Side-chain recognition between a minibinder and a Halobaculum DUF7344 protein

The target is a DUF7344 domain-containing protein from the salt-loving archaeon Halobaculum, and the sequence used here may represent just one domain of it.

Target sequence: MTHTETTPGSAPEQLRELESGEVDDVFDLLGHPQRRYLLDALGTDAPVPIADLVDAIVEGERGARGPAPDAGRADEVKLKLFHSHLPKLEEADVVDCEYGAGTVAVDDPEKLVLMNRLRAVVAEHTT

Its site is largely helical and mixes hydrophobic, aromatic and charged side chains. The binder is an 87-residue minibinder built from helices.

Starting binder sequence: MDLEGKSKEEIKEILRERLRIIKKAEKKYEKKIDRYHKRLAEEAIEAAEKLLEKDEFDEETRKKFEVAIDYFDSTIIYYRKEFGENQ

Computed backbone of the complex, before any changes:
């Protein structure tokens, strides 16, 4: 979560310029609620286990789907994570999937910071 | 898949079976699978084959078997849903 206030050290003073295609990619990536939950779970200081990403998505959807656990829900989330979300994020150079370790690392931390800032701005104006 | 309580040999056999199934699916859907998924499957197959060659079976290795099996199960479902015959 990023604030709208300018605070020294809260983000790089200058982010690199994004190419036009990269801007389009960022908006496309932010268009799916599961990808937004996934992005919330990513950190720049260590790779994140894929199982933790699944849990983050399931937990994020709990308010939208209702309270009861769905025995097959984690499997459905894994399907989308492996075959939609991670491919899209990797194609856009946001993450690098370390298949042998079962983890996902941030590949382009500046792009992730931009995506998080855009989400925070939208959230403040949509109450 | 839950691998808790399974022996080293049981887990290896599960992965061998999944490798057989995914390789058949890769061949069956060869013309439909996009470049990204083809590369990912090739990397996952190679990693799984290397896992099967390991003699060591500590907790870290067990987790790698679990991730590989989960990936193949998910991929088989994905291929059947995206490319399978709908009747």
């Amino acid at each position: 979560m990023t604030h709208t206030e300018t605070t020294p050290g809260s983000a790089p003073e200058q982010l690199r310029e994004l190419e036009s295609g990269e801007v389009d990619d960022v908006f496309d990536l932010l268009g799916h609620p599961q990808r937004r939950y996934l992005l919330d779970a990513l950190g720049t200081d260590a790779p994140v286990p894929i199982a933790d990403l699944v849990d983050a998505i399931v937990e994020g959807e709990r308010g939208a789907r209702g309270p009861a656990p769905d025995a097959g829900r984690a499997d459905e989330v894994k399907l989308k994570l492996f075959h939609s979300h991670l491919p899209k994020l990797e194609e856009a150079d946001v993450v690098d999937c370390e298949y042998g370790a079962g983890t996902v690392a941030v590949d382009d931390p500046e792009k992730l910071v931009l995506m998080n800032r855009l989400r925070a701005v939208v959230a403040e104006h949509t109450t | 898949m839950d691998l808790e309580g399974k022996s080293k040999e049981e887990i290896k056999e599960i992965l061998r079976e999944r490798l057989r199934i995914i390789k058949k699916a890769e061949k069956k859907y060869e013309k439909k699978i996009d470049r990204y998924h083809k590369r990912l499957a090739e990397e996952a197959i190679e990693a799984a084959e290397k896992l099967l060659e390991k003699d060591e079976f500590d907790e870290e290795t067990r987790k790698k078997f679990e991730v590989a099996i989960d990936y193949f199960d998910s991929t088989i479902i994905y291929y059947r849903k995206e490319f399978g015959e709908n009747q």

On the target, the site takes in Ile50 to Asp52, a helical stretch from Glu76 to Glu91, and a segment from Glu98 to Gly102 that is partly strand. All structures and binding outcomes described here come from computational prediction, and none is measured. Each trial mutates the running best and is judged against it. The starting design holds that role first, although it has no reliably modelled position on the target.

Trial 1. Two mutations in the binder's second helix change tyrosine 36 to isoleucine and alanine 44 to proline. Neither original residue has contacts that can be trusted. Predicted binding is essentially unchanged, and the starting design is kept. Proline usually strains a helix, but with the placement still uncertain, this result says little about what either position tolerates.

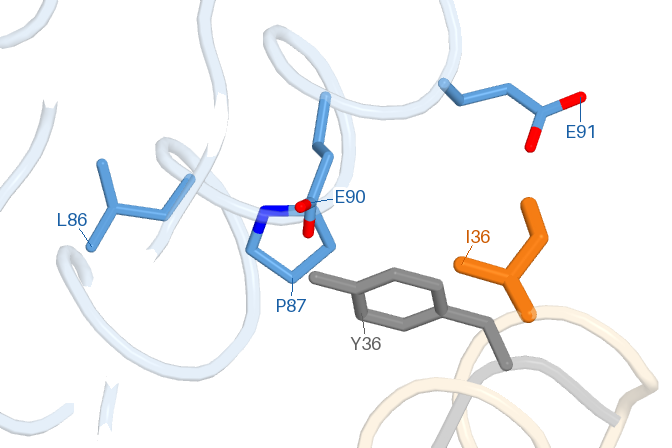
Tyrosine 36 to isoleucine with target Leu86, Pro87, Glu90 and Glu91; close-ups show the old side chain in gray, the new one in orange and target residues in blue. In every panel, a dashed line is a polar contact in that particular model; the description keeps to bonds found in a majority of the models.

Trial 2. The same helix receives tyrosine 36 to tryptophan and alanine 47 to valine, again with no dependable contacts beforehand. The variant is expected to be a weaker binder and is set aside. Both mutations add bulk, but no definite binding arrangement emerges to explain the loss or assign it to either.

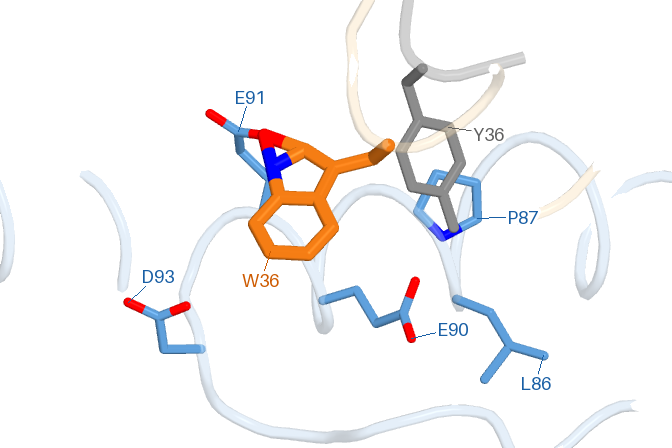
Tyrosine 36 to tryptophan, with target Leu86, Pro87, Glu90, Glu91 and Asp93.

Trial 3. Mutating binder histidine 37 to aspartate puts a negative charge on the second helix, at a position with no established partner. The result is a predicted loss, so the starting design stays. The binder's placement remains unresolved, leaving no contacts from which to infer a cause.

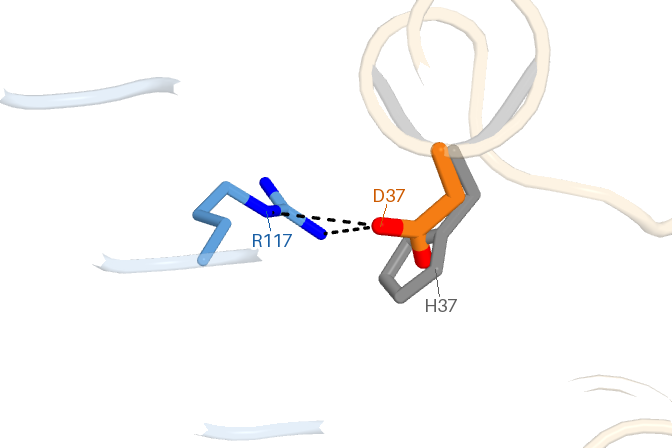
Histidine 37 to aspartate, with the old binder laid onto the new pose and target Arg117 drawn.

Trial 4. Next comes leucine 40 to valine, also in the binder's second helix, where the leucine has no assignable contacts. A large predicted gain makes this variant the running best. The binder now takes up a well-defined position, with its Val40 against target Tyr99. Valine is still hydrophobic but one carbon shorter, which may let the helix settle against the aromatic ring where leucine would crowd it.

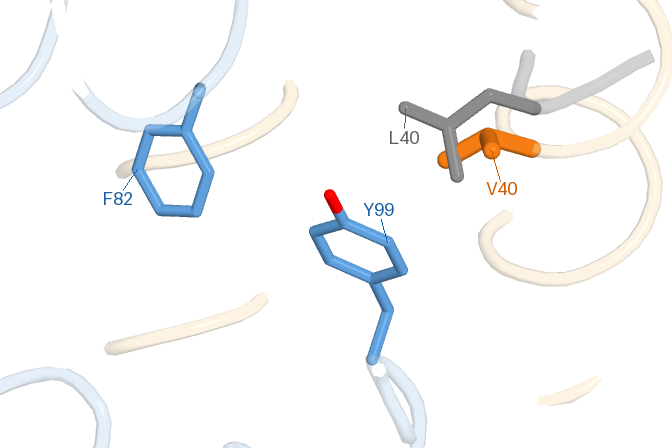
Leucine 40 to valine, with target Phe82 and Tyr99.

Trial 5. In the binder's third helix, the mutation is serine 74 to tyrosine. The serine lies against target Leu79 and hydrogen-bonds to target His83. This design is expected to be a much weaker binder and is discarded. It no longer docks convincingly, probably because a large ring cannot fit where the small hydroxyl side chain sits.

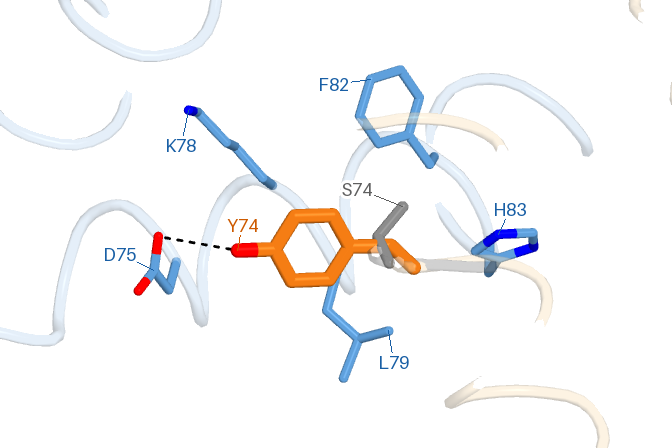
Serine 74 to tyrosine, with target Asp75, Lys78, Leu79, Phe82 and His83.

Trial 6. Isoleucine 77 to valine and lysine 81 to arginine are made together in the third helix. The isoleucine rests on target Leu79, which the lysine only grazes. The pair brings a predicted gain, and both mutations join the running best. Binder Val77 retains the Leu79 contact, while binder Arg81 forms a salt bridge with target Glu76. Arginine's long reach and broad charged tip offer a plausible reason, although neither mutation is tested alone.

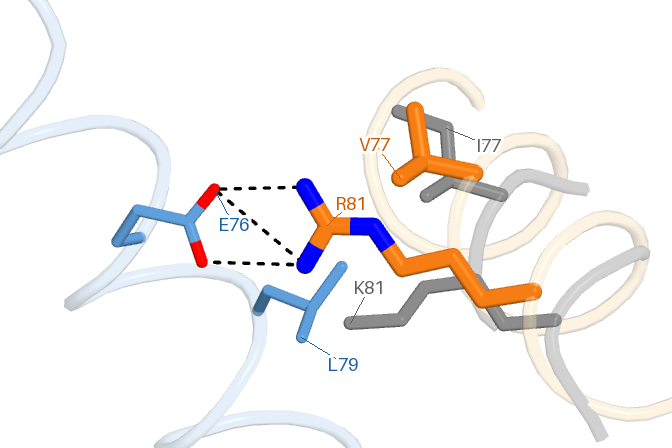
Lysine 81 to arginine and isoleucine 77 to valine, with target Glu76 and Leu79.

Trial 7. This trial combines tyrosine 71 to leucine with valine 77 to leucine, replacing residues that contact target Phe82 and Leu79, respectively. There is a large predicted loss, and neither is kept. Both leucines preserve those contacts, and the one at 71 also reaches target Tyr99. Elsewhere, binder Arg81 comes to rest on target Leu79, while binder Tyr36 loses its packing against target Glu90. Removing an aromatic partner for Phe82 may be costly, but the two mutations cannot be separated here.

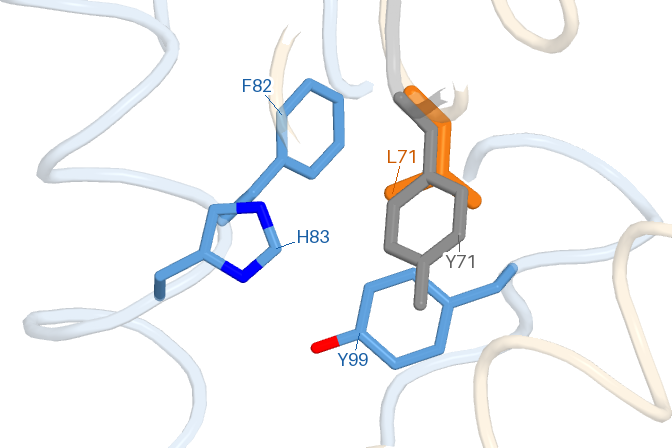
Tyrosine 71 to leucine, with target Phe82, His83 and Tyr99.

Trial 8. Binder Tyr78, in the third helix, lies against target His83, and the mutation is tyrosine 78 to alanine. The variant is expected to be a weaker binder, so the tyrosine stays. Alanine still touches His83, but binder His37 gives up its packing and hydrogen bond there and meets target Pro87 instead. Binder Tyr36 also loses a hydrogen bond to target Tyr99. The ring at 78 may therefore help hold neighboring contacts in register.

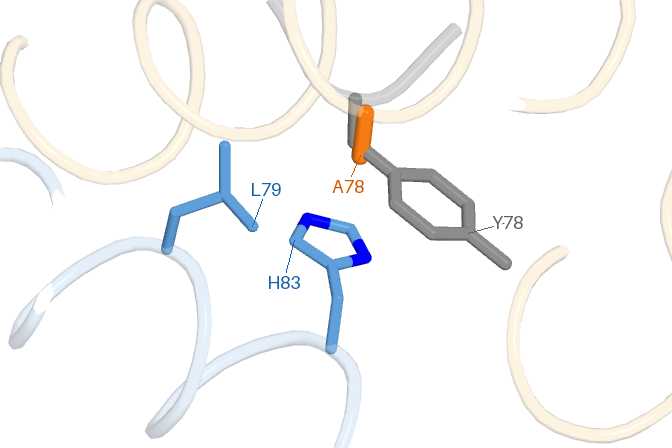
Tyrosine 78 to alanine, with target Leu79 and His83.

Trial 9. The same partner of target His83 is changed again, this time tyrosine 78 to leucine. The predicted loss is large, and the running best stands. Leucine maintains the contact, and binder Tyr71 now touches His83 too, so the contacts alone do not account for the drop. Since leucine fares worse than alanine, hydrophobic bulk seems no substitute for tyrosine's flat ring or its hydroxyl.

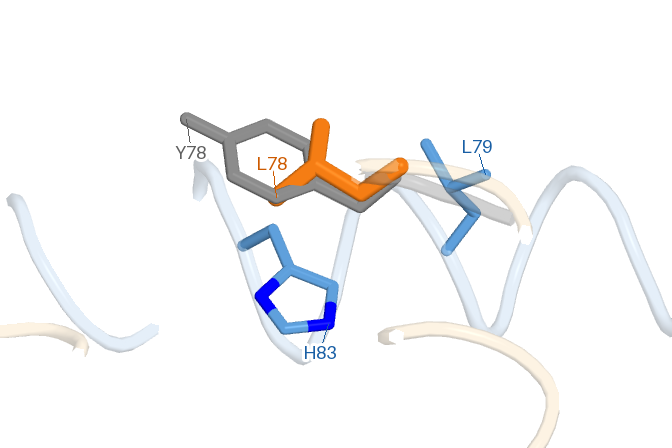
Tyrosine 78 to leucine, with target Leu79 and His83.

Trial 10. Serine 74 to glutamine exchanges the binder's hydrogen-bonding partner for target His83 for a longer polar side chain. The design is expected to be a far weaker binder and is dropped. As with tyrosine here, the complex loses its defined arrangement. Both replacements can form hydrogen bonds and both exceed serine in size, which points to a shortage of room.

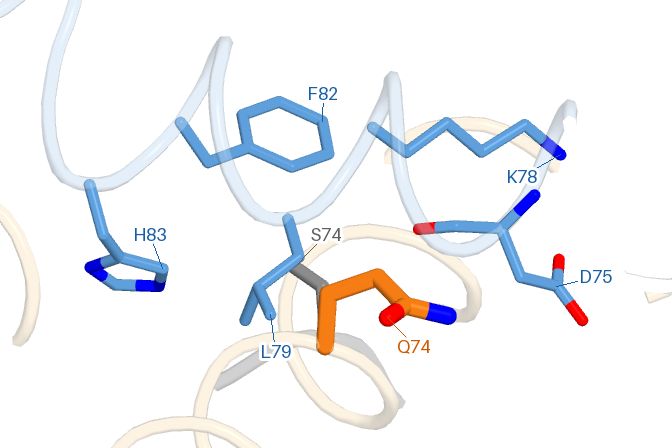
Serine 74 to glutamine, with target Asp75, Lys78, Leu79, Phe82 and His83.

Trial 11. Tyrosine 71 to arginine alters the binder residue that leans on target Phe82. A large predicted loss follows, and tyrosine is retained. The arginine contacts target Phe82 and Tyr99. Binder Ser74 gains packing on Phe82 and a backbone hydrogen bond with target His83, but binder Thr75 loses both of its hydrogen bonds to that histidine. Together with trial 7, this suggests that the aromatic patch prefers a ring, and that touching more residues need not mean fitting better.

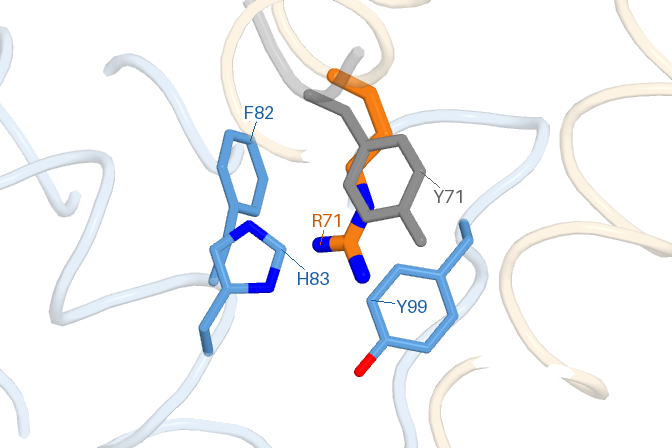
Tyrosine 71 to arginine, with target Phe82, His83 and Tyr99.

Trial 12. The binder receives histidine 37 to tyrosine and arginine 81 to leucine. The histidine packs against and hydrogen-bonds to target His83, and the arginine pairs with target Glu76. Together they produce a large predicted loss and are rejected. No reliable docking survives. Tyrosine may crowd His83, and leucine cannot form a salt bridge, so either mutation or both could be responsible.

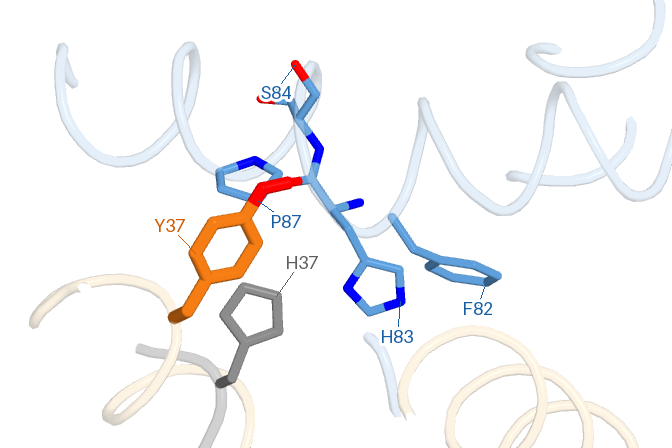
Histidine 37 to tyrosine, with target Phe82, His83, Ser84 and Pro87.

Trial 13. Alanine 44 to methionine lengthens a second-helix side chain that has no consistent contact with the target. The variant is expected to be a stronger binder and becomes the running best. Binder Met44 reaches target Tyr99, joining binder Val40 from one helical turn away. Its flexible, nonpolar chain probably fills space beside the ring that alanine leaves empty.

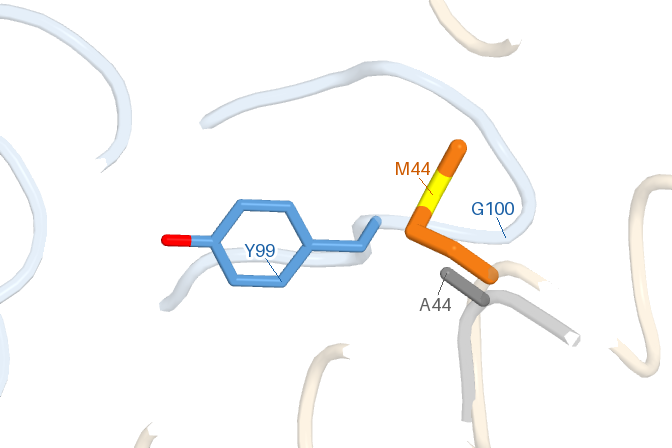
Alanine 44 to methionine, with target Tyr99 and Gly100.

Trial 14. In the third helix, lysine 64 to arginine replaces a binder residue that rests on target Ala101. No clear predicted gain or loss results, and lysine stays. The arginine only brushes Ala101, which suggests that this contact contributes little.

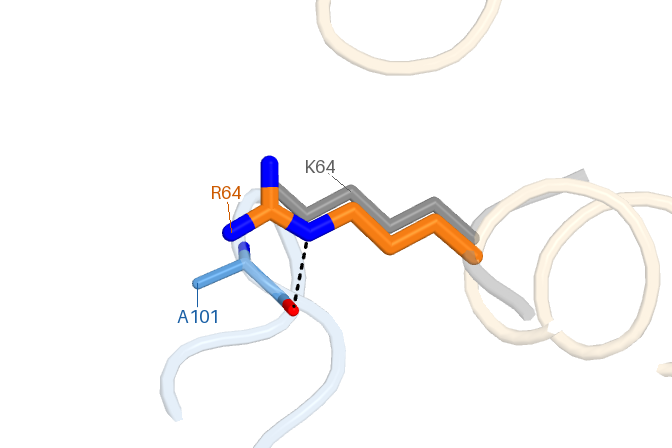
Lysine 64 to arginine, with target Ala101.

Trial 15. Valine 67 to arginine puts a long, charged side chain where the binder's third helix meets target Ile50. Predicted binding holds level, so the mutation is not adopted. Arginine leaves Ile50, lies against target Ala101 and hydrogen-bonds to the backbone of target Gly100 and Ala101. Binder Tyr36, Met44 and Tyr71 gain packing on target Tyr99, Gly100 and His83, respectively, while binder Ala47 and Ser74 lose theirs on target Gly100 and Leu79. The exchanges appear to cancel out.

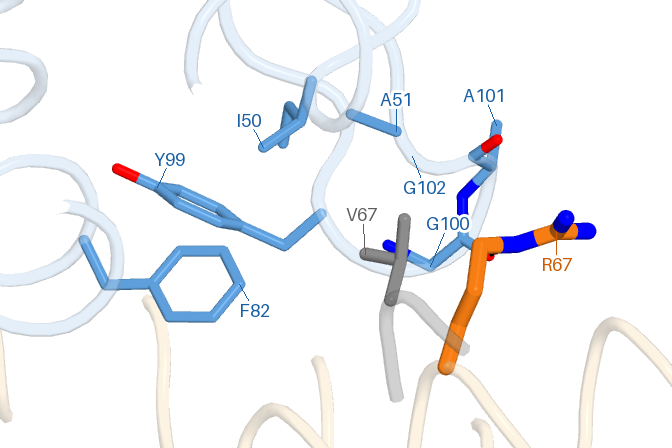
Valine 67 to arginine, with target Ile50, Ala51, Phe82, Tyr99, Gly100, Ala101 and Gly102.

Trial 16. Binder Asp70, in the third helix, lies against target Lys78 and forms a salt bridge with it. The mutation is aspartate 70 to leucine. The design is expected to be a much weaker binder and is not kept. Leucine touches target Lys78 and Phe82 but cannot pair with a charge. Binder Ala47, Val67 and Ser74 also lose their packing on target Gly100, Ile50 and Leu79, respectively. The salt bridge probably helps position the binder, a job that added hydrophobic contact does not replace.

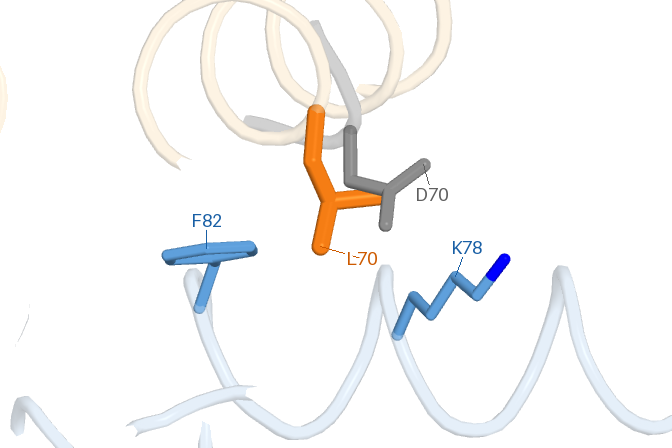
Aspartate 70 to leucine, with target Lys78 and Phe82.

Trial 17. Arginine 20 to lysine, in the binder's first helix, accompanies a repeat of lysine 64 to arginine. Position 20 has no lasting target contact, and the lysine at 64 touches target Ala101. Predicted binding stays about the same, and neither is carried forward. Binder Lys20 remains out of contact, and binder Arg64 merely skims target Gly100 and Ala101. Both mutations conserve charge, which may be why little changes.

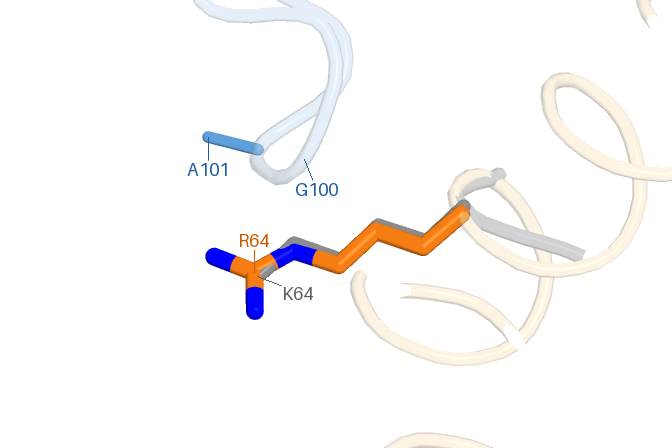
Lysine 64 to arginine, with target Gly100 and Ala101.

Trial 18. Histidine 37 to aspartate returns, now in a binder whose histidine packs against and hydrogen-bonds to target His83. The variant is expected to bind about as well as the running best, which is retained. Aspartate keeps a hydrogen bond to His83 but not the packing. Binder Tyr78 gains contact with target Leu79, while binder Ser74 and Thr75 each lose a hydrogen bond to His83. A compact polar partner seems adequate here, and the contrast with trial 3 shows that a mutation's predicted effect can depend on its background.

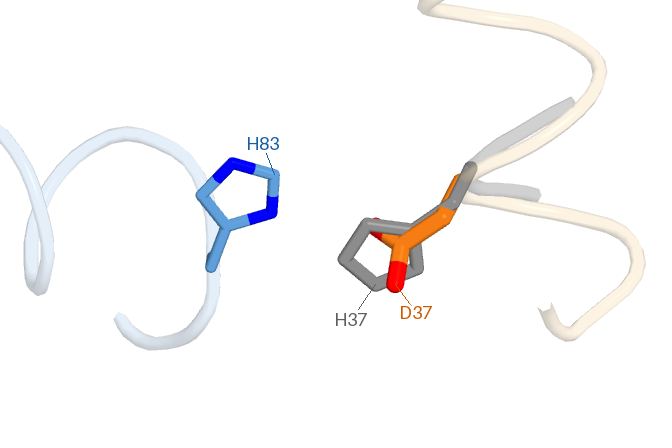
Histidine 37 to aspartate, with target His83.

Trial 19. Lysine 54 to glutamate reverses a charge in a binder loop that makes no regular contact with the target. The prediction is effectively unchanged, and lysine is kept. The glutamate also stays clear of the target, which probably explains the indifference, although binder Thr75 loses its backbone hydrogen bond with target His83.

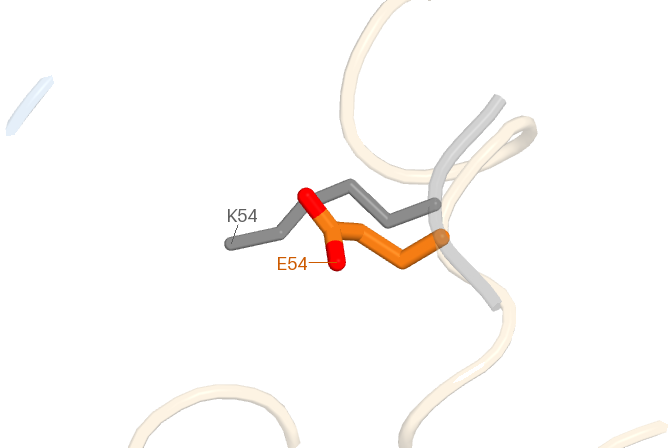
Lysine 54 to glutamate, with no target residue close enough to be drawn.

The overall best is the design from trial 13. It carries leucine 40 to valine, alanine 44 to methionine, isoleucine 77 to valine and lysine 81 to arginine. It is expected to be a far stronger binder than the starting design, and its interface is modelled with confidence.

Final binder sequence: MDLEGKSKEEIKEILRERLRIIKKAEKKYEKKIDRYHKRVAEEMIEAAEKLLEKDEFDEETRKKFEVAIDYFDSTIVYYRREFGENQ

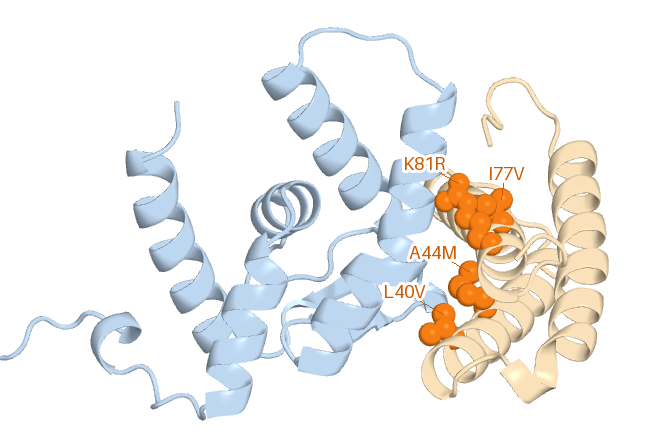
The whole final complex, with the target in pale blue, the binder in pale orange and side chains that differ from the start as orange spheres.

For this target, the predictions favor a binder whose second and third helices fit closely around target Tyr99, Phe82 and His83. Tyr99 is best served by a compact hydrophobic residue at binder position 40 and a longer, flexible one at 44. Phe82 favors tyrosine at binder position 71. His83 is met by binder Tyr78, a small Ser74, a hydrogen-bonding Thr75 and either histidine or aspartate at 37, while binder Val77 covers nearby target Leu79.

Complementary charges surround this core. Binder Asp70 pairs with target Lys78, binder Arg81 with target Glu76, and binder Arg39 with target Glu90, and of these the first has the most direct support from the trials. Binder Tyr36 hydrogen-bonds to target Glu90 and Tyr99. Binder Glu43 hydrogen-bonds to the backbone of target Tyr99 and Gly100, despite the like charge of target Glu98 nearby.

Binder positions 20, 54, 64 and 67 tolerate the substitutions tried, with no predicted benefit. The predictions argue against enlarging position 74, returning to leucine at 40, removing the aromatic rings at 71 or 78, and trading the negative charge at 70 for hydrophobic bulk.